# Side-chain replacements in a nanobody against a DUF6973 domain-containing protein

The target was a DUF6973 domain-containing protein from *Plastoroseomonas hellenica*.

Target sequence: MTGIIKTLMAMNPTERSTLWSVLTANPRNALVLKEAHSEALSWSKVISYAFLKDLPEAQKEERAEASRNNGPADAVRHGYWSALLSSKLSYNDAMRVVFAHEADQIRSEDPLVKLASTMDLHNNQVGLDIGALAKGAANEVLREAVLKALFEGRLRFIEPKTGKLVPTKSLQPSS

Starting nanobody, numbered sequentially along the chain: QVQLQESGGGLVQAGGSLRLSCAASGNISSNTPYGWYRQAPGKEREFVAAIDRYGSTYYADSVKGRFTISRDNAKNTVYLQMNSLKPEDTAVYYCASGYGQYWGQGTQVTVSS

All structures and binding effects described here came from computation, not from measurement.

## 1. Tyr34Asp + Tyr58Trp

The binder's Tyr34, in CDR1, only grazed target Leu133. Its Tyr58, in CDR2, lay against target Leu133 and Ala145 and hydrogen-bonded to Arg154. Replacing both was predicted to strengthen binding, and this candidate became the best design so far.

Asp34 settled against target Leu133, while Trp58 covered Ile130, Leu133 and Ala145 without the hydrogen bond. Binder Tyr99 reached target Tyr91, binder Pro33 left Leu133, and binder Ser56 lost its hydrogen bond to target Glu152. Neither replacement could be credited from this comparison alone.

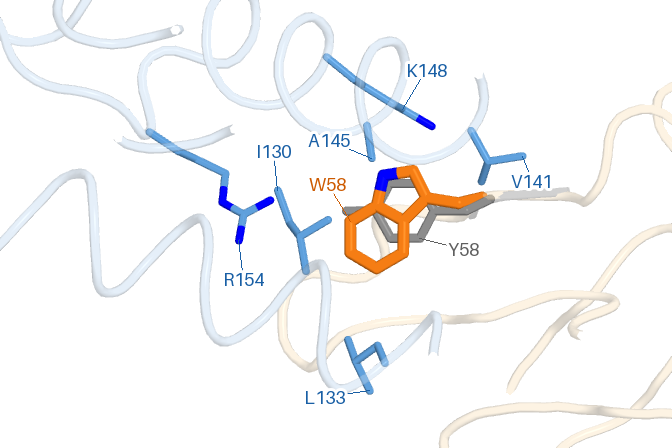
Tyr58Trp, with the old side chain in gray, the new one in orange and target residues, including Ile130, Leu133 and Ala145, in blue. Each close-up shows one of several predicted models, with close polar atoms joined by dashes; a bond that most other predictions lack is treated as absent in the text.

## 2. Trp58Phe

The binder's new Trp58 spanned Ile130, Leu133 and Ala145, a nonpolar patch on the target's helices. Phenylalanine in its place ranked better and was carried forward.

Phe58 kept only the contact with Ala145. The smaller ring may have fitted with less strain than the bulky indole, although the contacts themselves did not explain the gain.

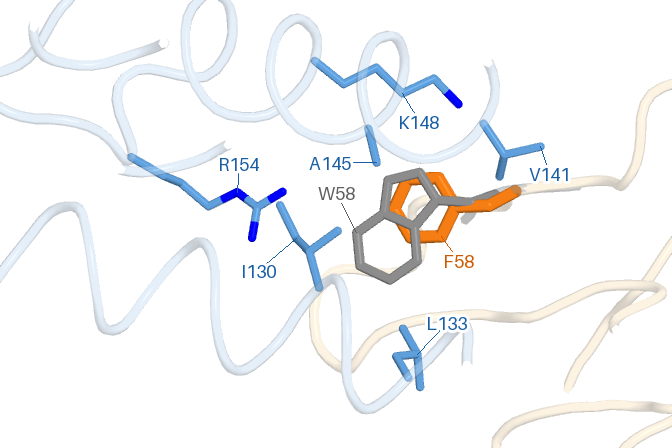
Trp58Phe beside target Ile130, Leu133 and Ala145.

## 3. Asp34Ser

Serine replaced the binder's Asp34, which rested on target Leu133. The change was predicted to diminish binding sharply.

Ser34 hardly reached the leucine, binder Pro33 returned to it, and binder Tyr99 lost target Tyr91. These shifts suggested that aspartate helped to arrange the neighbouring loops, though it had no charged partner on the target.

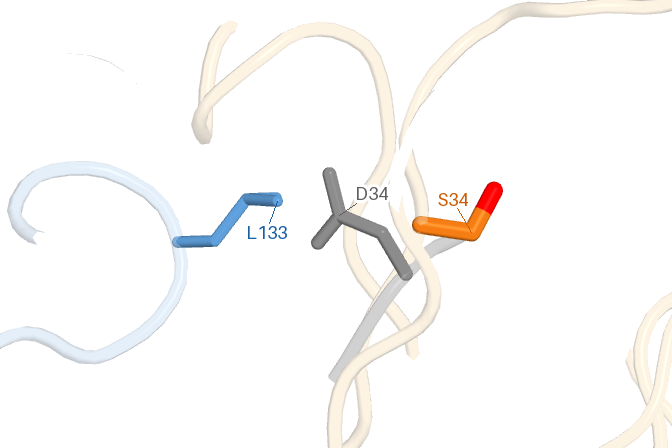
Asp34Ser beside target Leu133.

## 4. Ser56Ala

In the best design so far, Ser56 of the binder's CDR2 again formed a hydrogen bond with target Glu152. Its replacement by alanine was expected to hurt.

Ala56 made only glancing contact with target Glu152 and Arg154. Alanine lacks the hydroxyl that serine can donate to a carboxylate, so the missing bond was the likely cost.

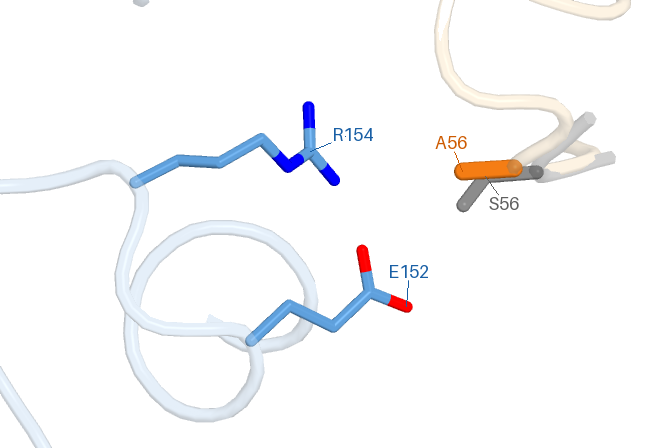
Ser56Ala near target Glu152 and Arg154.

## 5. Asp52Ser

Asp52, also in the binder's CDR2, formed a salt bridge with Arg154 in a target loop. With serine there, the candidate ranked far worse.

The complex could no longer be modelled reliably. A short, neutral side chain cannot balance the arginine's charge, and the salt bridge had probably anchored the loop.

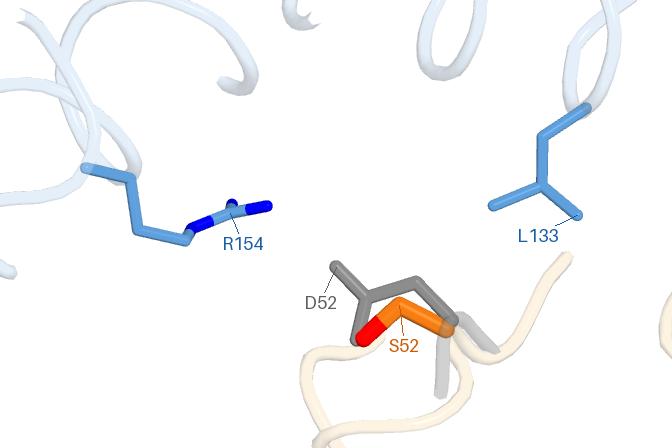
Asp52Ser, laid onto the earlier design's pose, with target Leu133 and Arg154.

## 6. Tyr54Asp + Phe58Leu

In the binder's CDR2, Tyr54 leaned on target Arg154 and Phe58 on target Ala145. Together, the replacements were predicted to weaken binding greatly.

No dependable binding geometry emerged. An aspartate near an arginine might have seemed attractive, but any such benefit was not evident, and this candidate alone could not show which replacement was responsible.

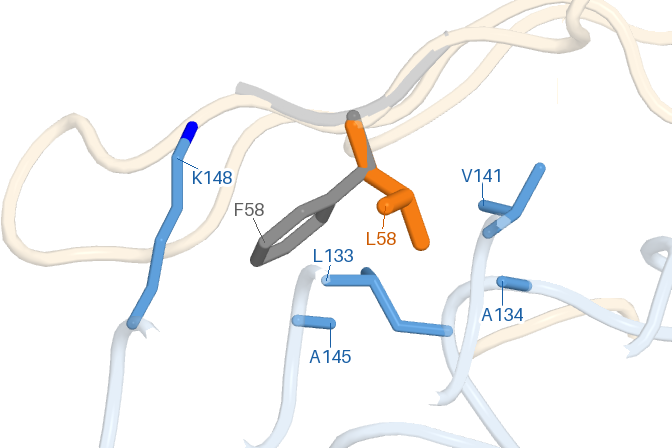
Phe58Leu, laid onto the earlier design's pose, with target Leu133, Ala134 and Ala145.

## 7. Phe58Tyr

This candidate restored the starting tyrosine in place of the binder's Phe58, which touched target Ala145. It ranked about the same, so phenylalanine stayed.

Tyr58 contacted target Leu133 and Ala145 but did not recover its original hydrogen bond to Arg154. The hydroxyl apparently added little. Since tyrosine matched phenylalanine, which had outranked tryptophan, the first candidate's gain probably came from Asp34.

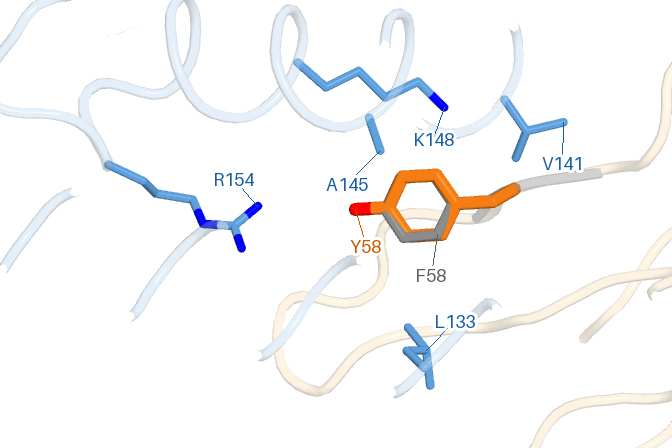
Phe58Tyr with target Leu133, Ala145 and Arg154.

## 8. Phe58Leu

Leucine alone now replaced the binder's Phe58 over target Ala145. Predicted binding was essentially unchanged, and the replacement was not kept.

Leu58 preserved the Ala145 contact, while binder Asp61 came near the similarly charged target Glu144. An aromatic ring therefore seemed unnecessary at position 58. This also implicated Tyr54Asp, alone or in combination, in the sixth candidate's decline.

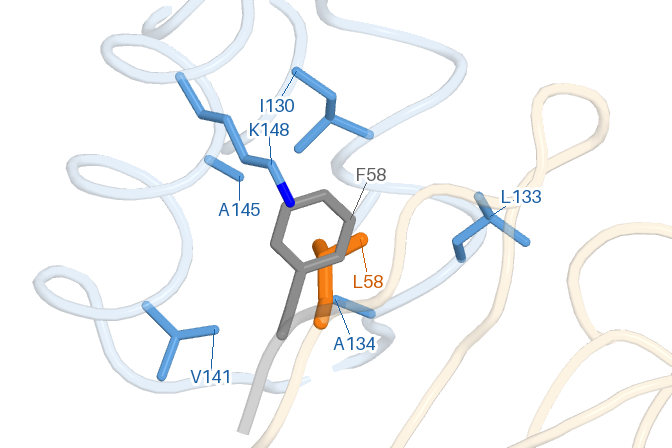
Phe58Leu among target Ile130, Leu133, Ala134 and Ala145.

## 9. Ser56Ala + Phe58Val

The binder's Ser56 hydrogen-bonded to target Glu152, and its Phe58 met target Ala145. Shrinking both was expected to hurt badly.

The nanobody's placement became uncertain. Ser56Ala had already been unfavourable by itself, and valine may have added to the loss by being too short to fill the site, but it was never examined alone.

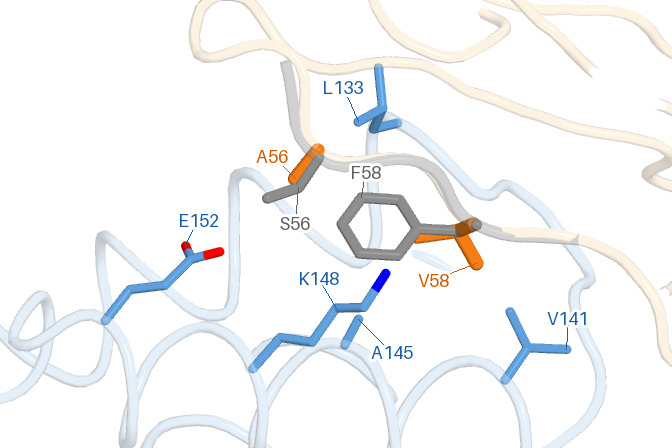
Ser56Ala + Phe58Val, laid onto the earlier design's pose, with target Ala145 and Glu152.

## 10. Ala50Met + Phe58Ile

Ala50 in the binder's CDR2 sat against target Leu133, and binder Phe58 against target Ala145. The candidate carrying methionine and isoleucine ranked much worse.

Its modelled arrangement was too uncertain to assign contacts. Where a single methyl group already reached the target, a long methionine could well have caused crowding, although the pair did not separate the two effects.

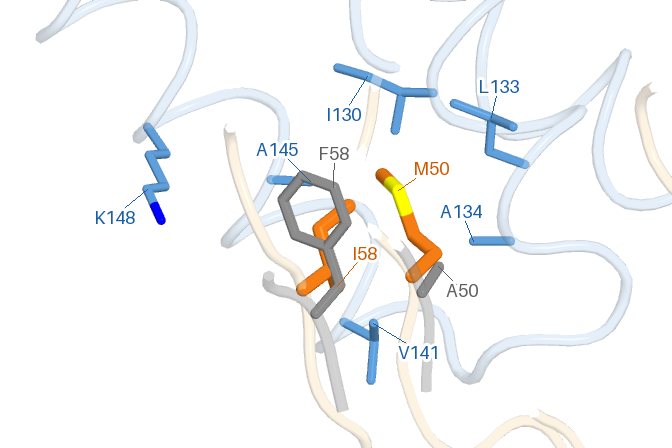
Ala50Met + Phe58Ile with target Leu133, Ala134 and Ala145.

## 11. Asp34Tyr

The binder's Asp34, lying against target Leu133, was changed back to the starting tyrosine. A large drop in binding was predicted.

Despite its size, Tyr34 only brushed the leucine. Binder Pro33 again moved onto Leu133, and binder Asp61 approached target Glu144. This reversal isolated the value of Asp34, and the recurring shift of Pro33 supported a role in positioning CDR1.

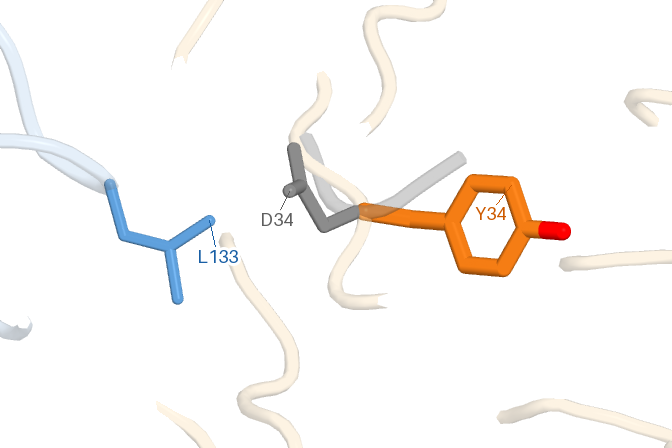
Asp34Tyr next to target Leu133.

## 12. Asp34Gly + Ala50Val

Binder residues Asp34 and Ala50 both pressed on target Leu133. Exchanging them for glycine and valine was predicted to weaken binding severely.

No trustworthy model of the complex resulted. Losing aspartate might have been enough, given the earlier replacements at position 34, so any crowding by the branched valine remained conjecture.

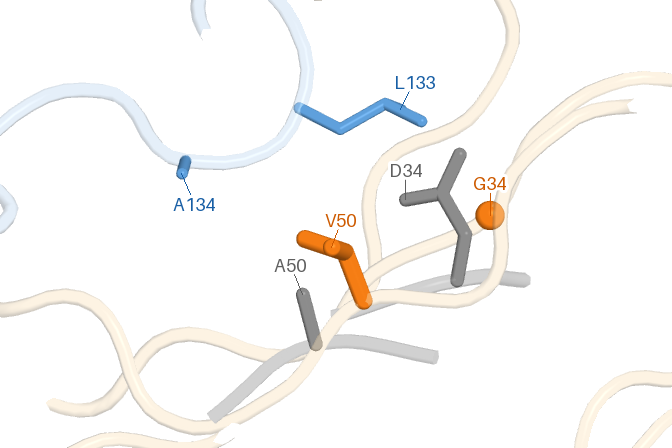
Asp34Gly + Ala50Val with target Leu133 and Ala134.

## 13. Asp52Thr

Threonine took the place of the binder's Asp52, the salt-bridge partner of target Arg154. This candidate ranked far below the best design so far.

As with serine, the binding mode was unresolved. Neither hydroxyl-bearing residue could stand in for the carboxylate, which suggested that the negative charge mattered more than polarity alone.

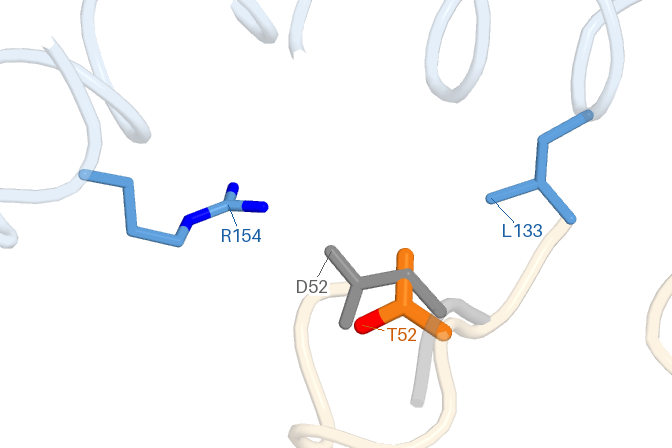
Asp52Thr, laid onto the earlier design's pose, with target Leu133 and Arg154.

## 14. Asp34Ala + Tyr99Leu

The binder's Asp34 touched target Leu133. Its Tyr99, in CDR3, lay across target Tyr91, Asp129, Ala132 and Leu133 and hydrogen-bonded to Asp129. The double replacement was expected to hurt.

Ala34 scarcely met Leu133, binder Pro33 moved back against it, and Leu99 retained only target Ala132. Both positions lost contacts, so either could have contributed. The contacts did not explain why the decline was milder than with Asp34Ser alone.

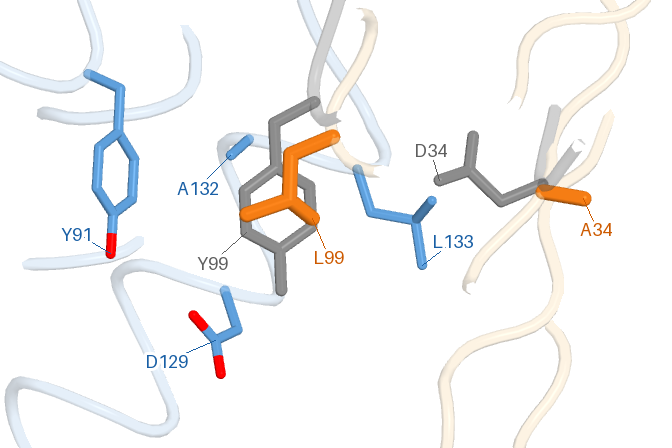
Asp34Ala + Tyr99Leu with target Tyr91, Asp129, Ala132 and Leu133.

## 15. Phe58Ile

Isoleucine was introduced by itself for the binder's Phe58, which lay on target Ala145. It was predicted to boost binding, and the candidate became the best design so far.

Ile58 contacted target Ala134 as well as Ala145. Binder Tyr54 eased away from target Arg154, and binder Asp61 exchanged one acidic target neighbour, Glu140, for another, Glu144. Isoleucine's branching near the backbone may have fitted between the alanines better than leucine or a flat ring. The result also pointed to Ala50Met as the liability in the tenth candidate.

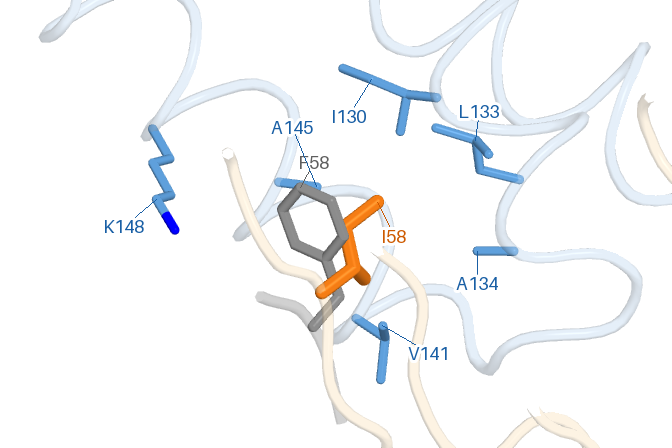
Phe58Ile among target Leu133, Ala134 and Ala145.

## 16. Tyr54Arg

Arginine replaced the binder's Tyr54, now only in marginal contact with target Arg154. The change was expected neither to help nor to hurt appreciably, and tyrosine was retained.

Arg54 lay against Arg154, bringing positive charges together. The added contact may have offset the repulsion, or this position may have been peripheral. Its tolerance of arginine did not, however, explain the earlier result involving aspartate.

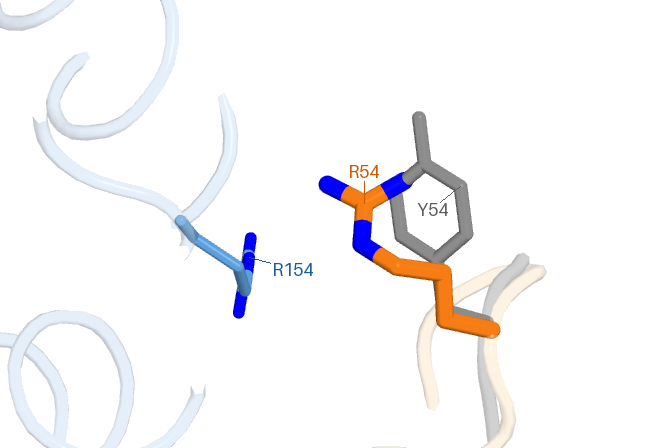
Tyr54Arg beside target Arg154.

## 17. Tyr99Val

The binder's Tyr99 covered target Tyr91, Asp129, Ala132 and Leu133, with a hydrogen bond to Asp129. Substituting valine was predicted to diminish binding.

Like leucine before it, Val99 reached only Ala132. These aliphatic side chains probably lacked both the breadth to span this helical surface and the hydroxyl to engage its aspartate.

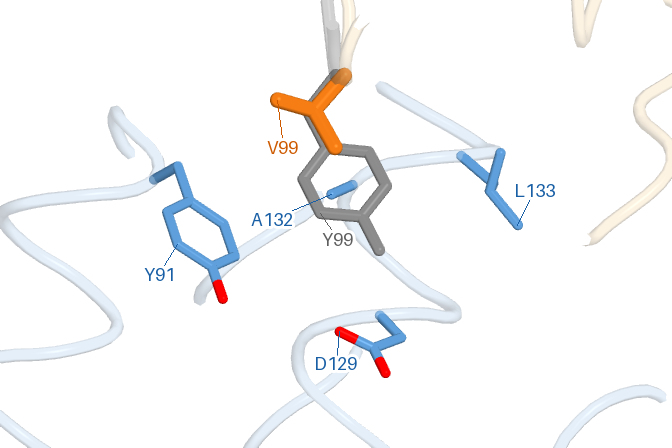
Tyr99Val with target Tyr91, Asp129, Ala132 and Leu133.

## 18. Asp34Met + Tyr59Leu

The binder's Asp34 rested on target Leu133, while Tyr59 in its CDR2 just skimmed target Val141. With methionine and leucine, the candidate ranked substantially worse.

Met34 made no persistent contact with the target, and Leu59 remained marginal at Val141. Binder Pro33 returned to target Leu133, and binder Tyr54 to target Arg154. The pattern resembled other losses of Asp34, making that the likelier cause, though Tyr59Leu was not isolated.

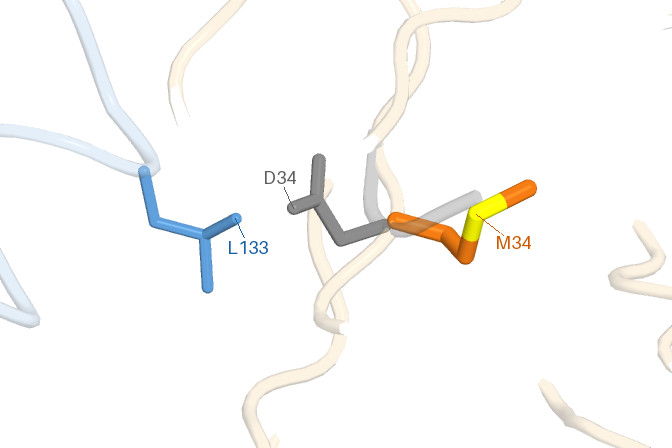
Asp34Met near target Leu133.

## The best design and what the target favours

The best design overall was the fifteenth candidate, which differed from the start by Tyr34Asp + Tyr58Ile. It ranked far better than the starting nanobody, and its interface was predicted with confidence.

Final sequence: QVQLQESGGGLVQAGGSLRLSCAASGNISSNTPDGWYRQAPGKEREFVAAIDRYGSTIYADSVKGRFTISRDNAKNTVYLQMNSLKPEDTAVYYCASGYGQYWGQGTQVTVSS

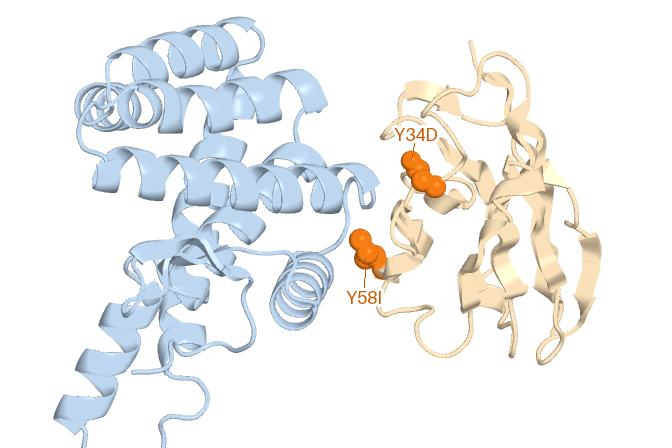
The whole final complex, with the target in pale blue, the binder in pale orange and the side chains that differ from the start as orange spheres.

The predictions favoured a binder gathered around target Leu133, with aspartate at binder position 34, a small alanine at 50 and tyrosine at 99, whose hydroxyl also engaged target Asp129. Position 52 called for a carboxylate to pair with target Arg154. Position 58 accepted several hydrophobic side chains, but isoleucine, against target Ala134 and Ala145, ranked best. Serine was preferred to alanine at 56, although its bond to target Glu152 was not among the final design's firm contacts.

Other modelled contacts were never varied. Binder Tyr37 hydrogen-bonded to the backbone of target Leu133 and Lys135, and binder Phe47 covered target Ala134 and Ala137. The backbone of binder Thr57 bonded to target Lys148, and binder Lys64 paired with target Glu144, which also lay near the like-charged binder Asp61.

The predictions argued most clearly against replacing binder Asp34, neutralising Asp52 or exchanging Tyr99 for a smaller aliphatic residue, and they disfavoured tryptophan at 58. Less directly, because the evidence came from paired replacements, they also discouraged added bulk at position 50 and aspartate at position 54.